A nanobody against a Nonomuraea NUDIX protein

The target is a NUDIX domain-containing protein from Nonomuraea: MPGSAGALVFVGGQALLLWRDPSGWEIPLGEIGPGEDAQVAAARHVEEQTGWRPGPLQPLIRVRSAGDDHAIFVANRASPGAEERRTMWVPVLRVQELIDEQAITSATTTAALLYQLADLLQVRAVH

The starting nanobody, numbered sequentially along its chain, is: EVQLVESGGGLVQPGGSLRLSCAASGGTIFRGTVGWFRQAPGKEREFVAAILVRLGPAAYADSVKGRFTISADNSKNTAYLQMNSLKPEDTAVYYCAKLYANTDPDWGQGTLVTVSS

Every structure here, and every verdict on whether binding rises, falls or holds, comes from computation rather than measurement.

1. We begin with three substitutions in the binder: arginine 31 to threonine, glycine 32 to serine and alanine 59 to valine. Arg31 forms a salt bridge with target Glu101, Gly32 grazes it, and Ala59 rests against target Trp25, Arg86 and Thr87. Against the starting design, our first reference, predicted binding is weaker. No reliable pose emerges. Lost charge pairing or added bulk could be responsible, and we keep the reference.

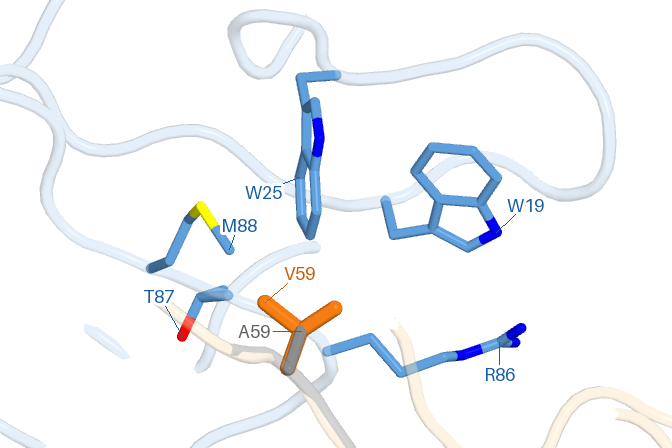
Alanine 59 to valine, overlaid on the earlier pose, with the old side chain gray, the new one orange and target residues, including Trp25, Arg86 and Thr87, blue. These views use one predicted model apiece and draw its polar contacts as dashes; the text follows the consensus of the predictions, so the two can differ.

2. Next we change leucine 55 to valine, in CDR2, where the leucine lies against target Arg94 and Glu97. Relative to the reference, this weakens the predicted association. The binder cannot be placed with confidence. Perhaps the shorter side chain falls short of the target with the loop as it stands. We keep leucine.

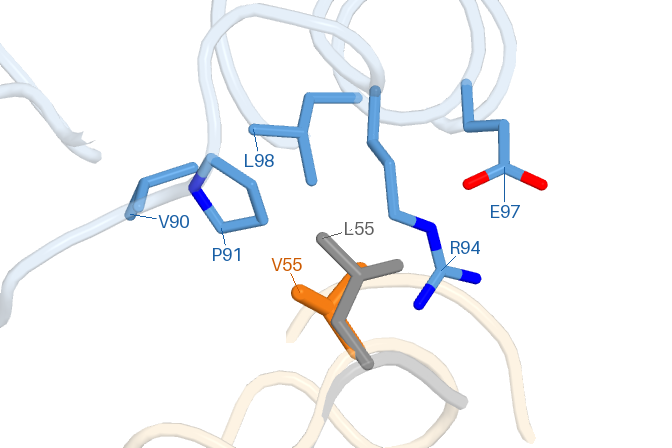
Leucine 55 to valine, near target Arg94, Glu97 and Leu98.

3. In CDR3 we take alanine 101 to glycine. The alanine touches target Thr105 and makes a backbone-to-backbone hydrogen bond with target Gln102. The predicted outcome is a gain of affinity. Glycine only brushes target Pro22, Ser23, Gly24, Gln102 and Thr105, so contacts hardly explain it, though the loop may settle more easily without a side chain here. This becomes the reference.

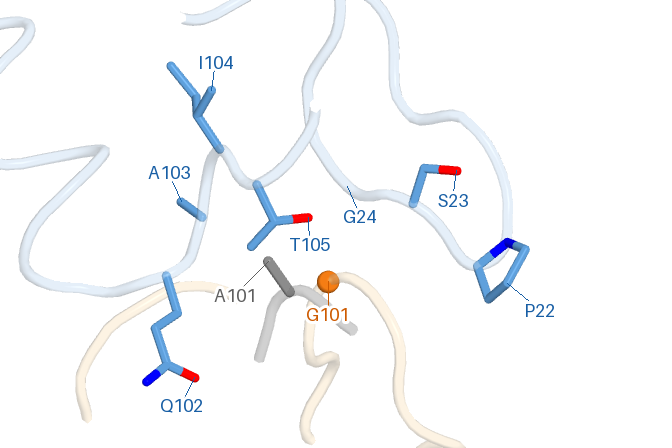
Alanine 101 to glycine, near target Pro22, Ser23, Gln102 and Thr105.

4. Next door, we change asparagine 102 to methionine. The asparagine has only slight contact with target Ser23 and Thr105. When evaluated, the substitution hurts predicted binding badly. No dependable pose remains, which suggests that a long, nonpolar side chain suits this polar edge poorly. Asparagine stays.

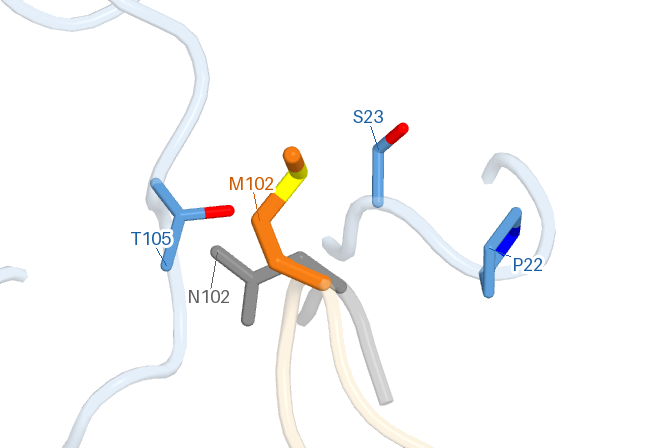
Asparagine 102 to methionine, near target Pro22, Ser23 and Thr105.

5. This round combines proline 57 to serine, leucine 99 to tyrosine and asparagine 102 to aspartate. Pro57 meets target Met88, Leu99 meets target Trp19, and Asn102 skims target Ser23 and Thr105. Together they are predicted to benefit binding. Ser57 keeps the Met88 contact, Asp102 grazes target Gln102, and binder Arg54 gains a salt bridge to target Glu97. Tyr99 now spans target Trp19, Asp21 and Pro22 and hydrogen-bonds to Asp21. A ring with a polar tip plausibly suits that mixed surface, but we cannot divide the credit. All three enter the reference.

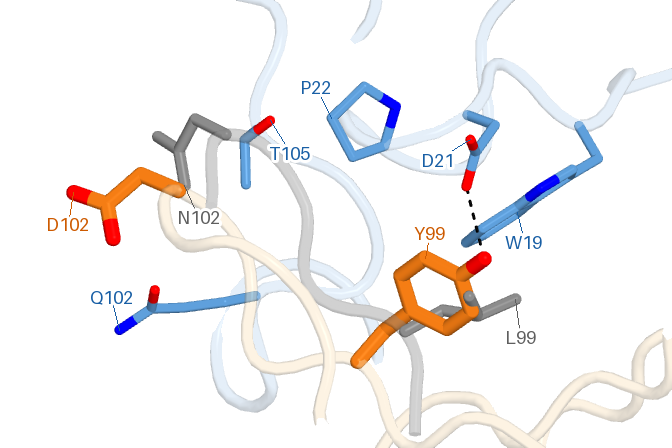
Leucine 99 to tyrosine and asparagine 102 to aspartate, near target Trp19, Asp21, Pro22 and Gln102.

6. In CDR2 we try alanine 50 to leucine, arginine 54 to glutamine and leucine 55 to tyrosine. On the target, Ala50 touches Trp25, Arg54 pairs with Glu97 and Glu101, and Leu55 leans on Arg94 and Leu98. The variant shows far poorer predicted binding. Its placement is uncertain, and crowding at 50 or 55 is one possible cause. None is kept.

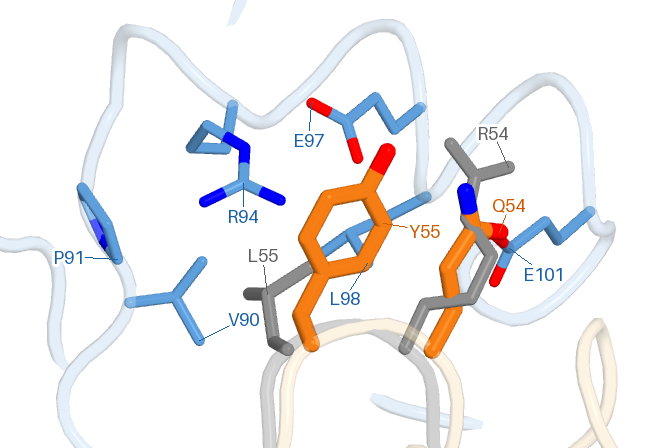
Leucine 55 to tyrosine and arginine 54 to glutamine, overlaid on the earlier pose near target Arg94, Glu97, Leu98 and Glu101.

7. Now we change alanine 58 to phenylalanine, at a position that just reaches target Thr87 and Met88. Against the reference, predicted binding is much weaker. The ring adds no real contact, and binder Tyr99 loses its hold on target Pro22. The bulk may shift the binder's seating, though local contacts do not explain so large a loss. Alanine stays.

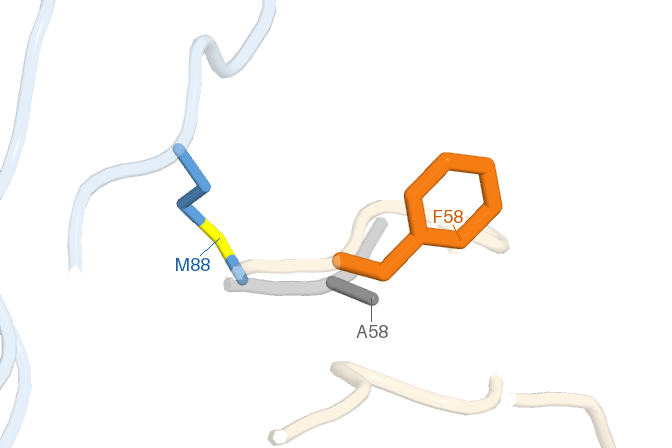
Alanine 58 to phenylalanine, beside target Met88.

8. We take arginine 54 to serine, where the arginine forms salt bridges with target Glu97 and Glu101. Relative to the reference, this strengthens the predicted association. Serine hydrogen-bonds to Glu101, and binder Arg31 gains a hydrogen bond to the backbone of target Asp100. Exposed salt bridges often contribute little, and a compact, neutral hydroxyl may let these loops fit better. This is our new reference.

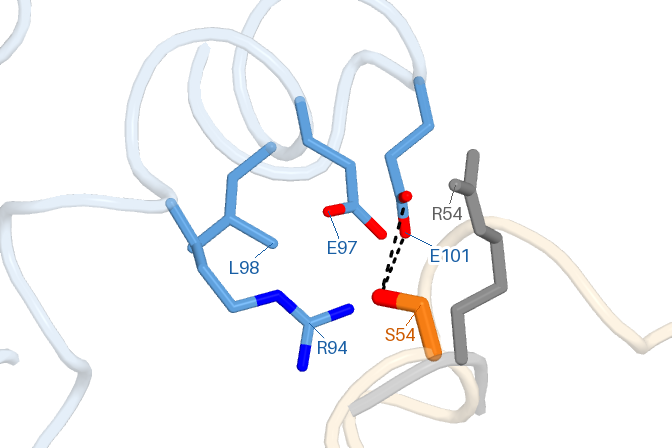
Arginine 54 to serine, near target Arg94, Glu97 and Glu101.

9. Here we combine glycine 32 to asparagine, alanine 59 to leucine and glycine 101 to serine. On the target, the Gly32 backbone hydrogen-bonds to Glu101, Ala59 sits against Trp25, Arg86 and Thr87, and Gly101 skims Gln102 and Thr105. The prediction is a large loss of affinity. No convincing complex appears. Each substitution enlarges a small residue, so any might cause crowding, and we discard them.

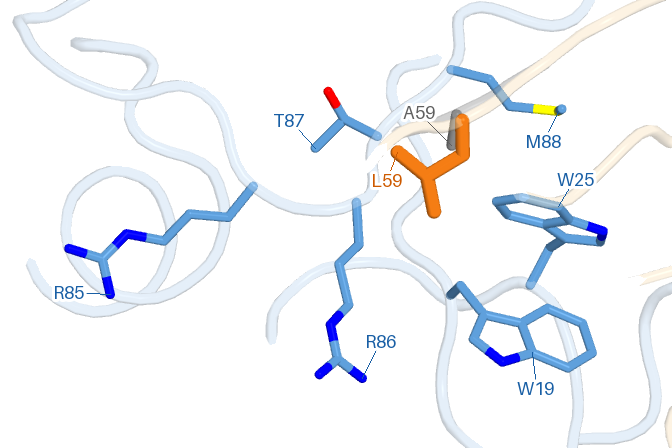
Alanine 59 to leucine, overlaid on the earlier pose near target Trp25, Arg86 and Thr87.

10. We try serine 54 to aspartate, alanine 59 to leucine and glycine 101 to glutamine. Ser54 hydrogen-bonds to target Glu101, while Ala59 and Gly101 sit as just described. On evaluation, the set severely hurts predicted binding. The pose is unresolved. Aspartate could repel the target's glutamate, but the two larger side chains are also suspects. The reference stands.

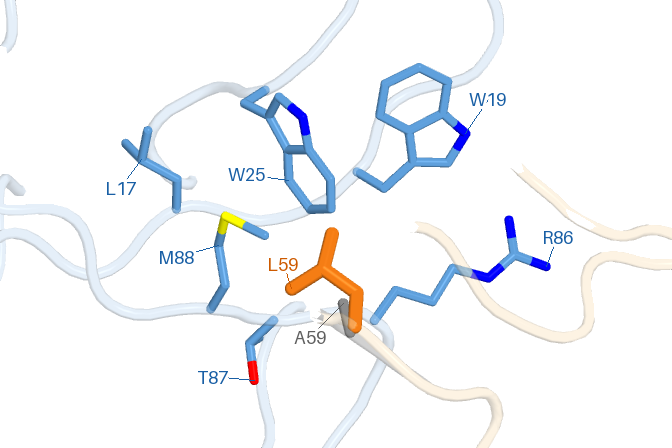
Alanine 59 to leucine, overlaid on the earlier pose among target Trp19, Trp25, Thr87 and Met88.

11. Next come valine 53 to proline, leucine 55 to valine and threonine 103 to arginine. Leu55 contacts target Val90, Arg94 and Leu98, while the other two make no lasting contact. The combination is predicted to benefit binding. Pro53 and Arg103 remain off the target, and Val55 meets its Pro91, Arg94 and Leu98. The binder's Ser54 backbone gains a hydrogen bond to target Arg94, Ser57 gains one to the target's Trp89 backbone, and Ala59 reaches target Met88. Binder Tyr60 loses its backbone hydrogen bond to target Arg86. Valine alone at 55 was unfavorable in round 2, so context seems to matter, perhaps because proline or the intervening substitutions reshape CDR2. We carry all three forward.

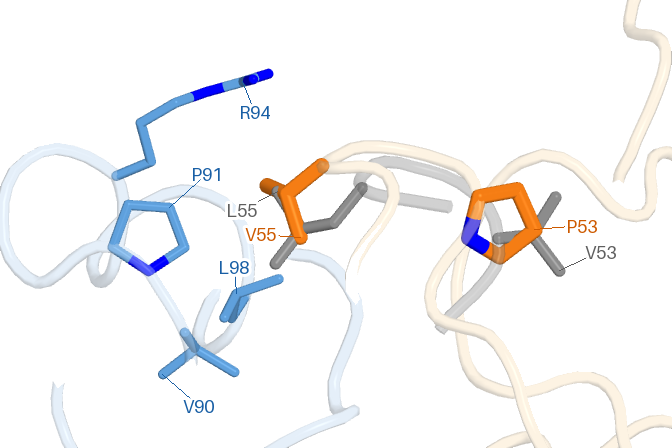
Leucine 55 to valine and valine 53 to proline, near target Pro91, Arg94 and Leu98.

12. We now make glycine 32 to glutamine, isoleucine 51 to lysine and valine 55 to leucine. On the target, Gly32 bonds through its backbone to Glu101, Ile51 grazes Met88, and Val55 meets Pro91, Arg94 and Leu98. The variant shows much poorer predicted binding. It has no trustworthy pose. Leucine served at 55 earlier, so suspicion falls more on bulk at 32 or charge at 51. We retain the reference.

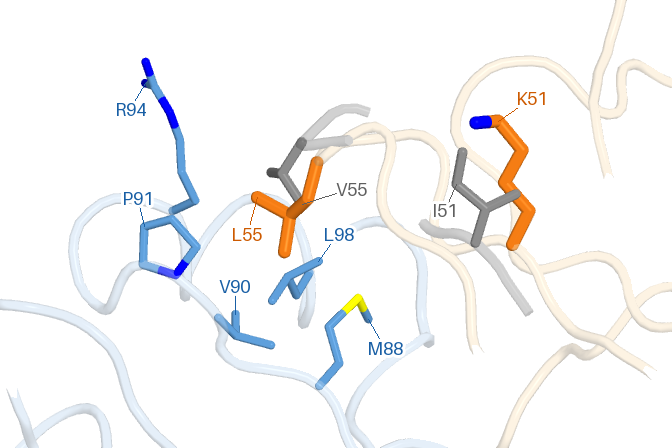
Valine 55 to leucine and isoleucine 51 to lysine, near target Met88, Pro91, Arg94 and Leu98.

13. This round brings threonine 33 to leucine, alanine 59 to isoleucine and glycine 101 to asparagine. Thr33 touches target Trp19 and Trp25 and hydrogen-bonds to the latter. Ala59 meets target Trp25, Thr87 and Met88, and Gly101 brushes target Ser23, Gln102 and Thr105. Against the reference, predicted binding is far weaker. The binder finds no clear seat. Leucine lacks threonine's hydroxyl and all three add bulk, so several causes are possible. None goes forward.

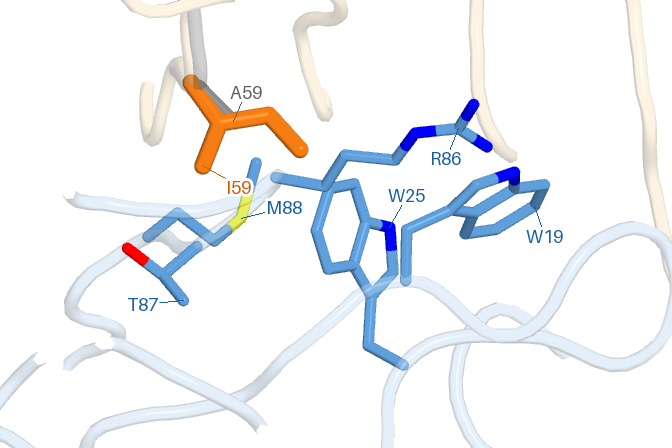
Alanine 59 to isoleucine, overlaid on the earlier pose near target Trp25, Thr87 and Met88.

14. We change glycine 32 to leucine on its own, where the backbone hydrogen-bonds to target Glu101. Relative to the reference, this greatly weakens the predicted association. No credible pose survives. CDR1 probably needs glycine's small size or backbone freedom here, which also fits the rounds containing serine, asparagine and glutamine at 32. Glycine stays.

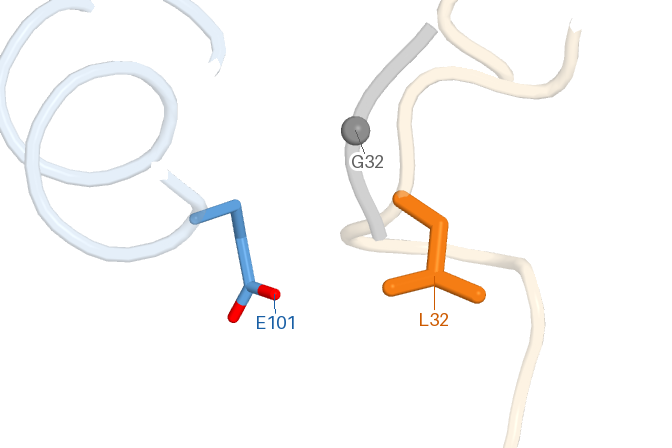
Glycine 32 to leucine, beside target Glu101.

15. We combine serine 57 to tyrosine, alanine 59 to leucine and aspartate 102 to threonine. On the target, Ser57 touches Met88 and hydrogen-bonds to the Trp89 backbone, Ala59 meets Trp25, Thr87 and Met88, and Asp102 lies against Gln102. We get a steep predicted loss of affinity. The arrangement of the complex is unclear. Larger residues at 57 and 59 may hold CDR2 off the target's strand, although 102 could contribute. The reference is unchanged.

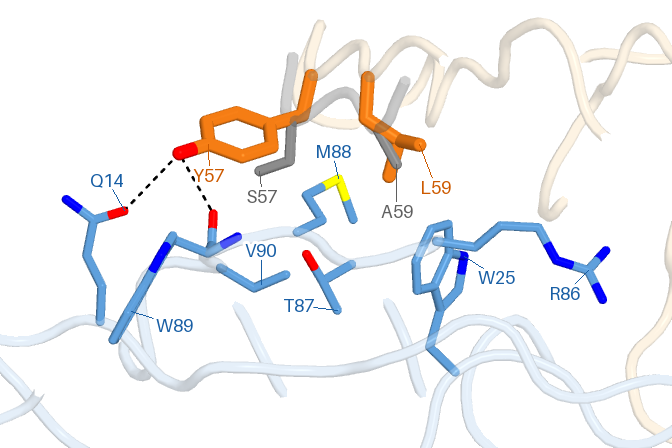
Alanine 59 to leucine and serine 57 to tyrosine, near target Trp25, Thr87, Met88 and Trp89.

16. Here we make arginine 31 to tyrosine, serine 57 to phenylalanine and proline 105 to valine. Arg31 lies against target Glu101 and hydrogen-bonds to the target's Asp100 backbone. Ser57 engages target Met88 and Trp89, and Pro105 has no persistent contact. When evaluated, the set hurts predicted binding sharply. We obtain no reliable pose, possibly because the rings disrupt the hydrogen bonds at 31 and 57. These substitutions are dropped.

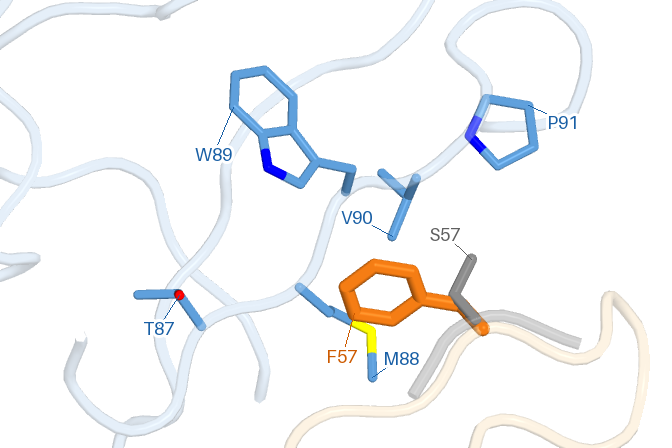
Serine 57 to phenylalanine, overlaid on the earlier pose near target Thr87, Met88 and Trp89.

The best design overall is the reference from round 11, which carries Pro53, Ser54, Val55, Ser57, Tyr99, Gly101, Asp102 and Arg103. It is predicted to bind far better than the start, with a confidently modelled interface, and its sequence is: EVQLVESGGGLVQPGGSLRLSCAASGGTIFRGTVGWFRQAPGKEREFVAAILPSVGSAAYADSVKGRFTISADNSKNTAYLQMNSLKPEDTAVYYCAKYYGDRDPDWGQGTLVTVSS

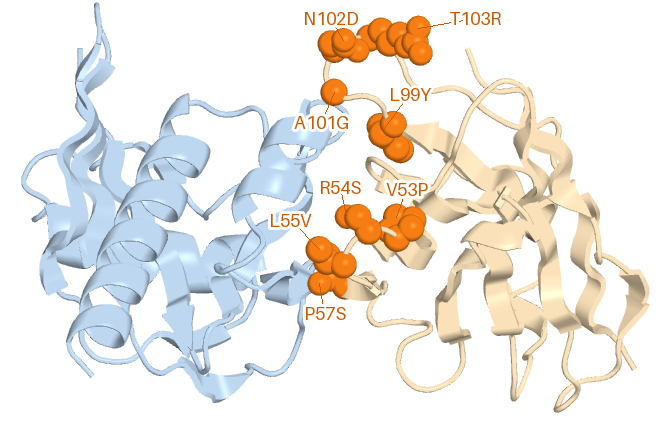
The final complex, with the target pale blue, the binder pale orange and the side chains that differ from the start as orange spheres.

So what does this target want? Over its Trp19, Trp25, Thr87 and Met88, the predictions favor a close fit from the binder's small Thr33, Ala50, Ser57 and Ala59, with Thr33 and Ser57 supplying hydrogen bonds. Binder Leu52 provides nonpolar contact with target Trp25, Met88 and Leu98, and Val55, in the final loop, meets Pro91, Arg94 and Leu98. The aromatic ring that fits is binder Tyr99, across target Trp19, Asp21 and Pro22.

Around target Asp100 and Glu101, the predictions favor hydrogen bonds from binder Arg31, the Gly32 backbone and Ser54, where serine outperforms arginine. In CDR3 they favor glycine at 101 and asparagine or aspartate at 102. The framework also takes part, with Phe47 against target Arg86, and Asp62 and Lys65 engaging target Glu84.

Above all, the predictions discourage added bulk at the binder's small residues. Leucine at 32, phenylalanine at 58 and methionine at 102 each cause a large predicted loss alone. Larger residues at 33, 50 and 59, and rings like tyrosine or phenylalanine at 57, appear only in unfavorable combinations, so the case against each of them is less certain.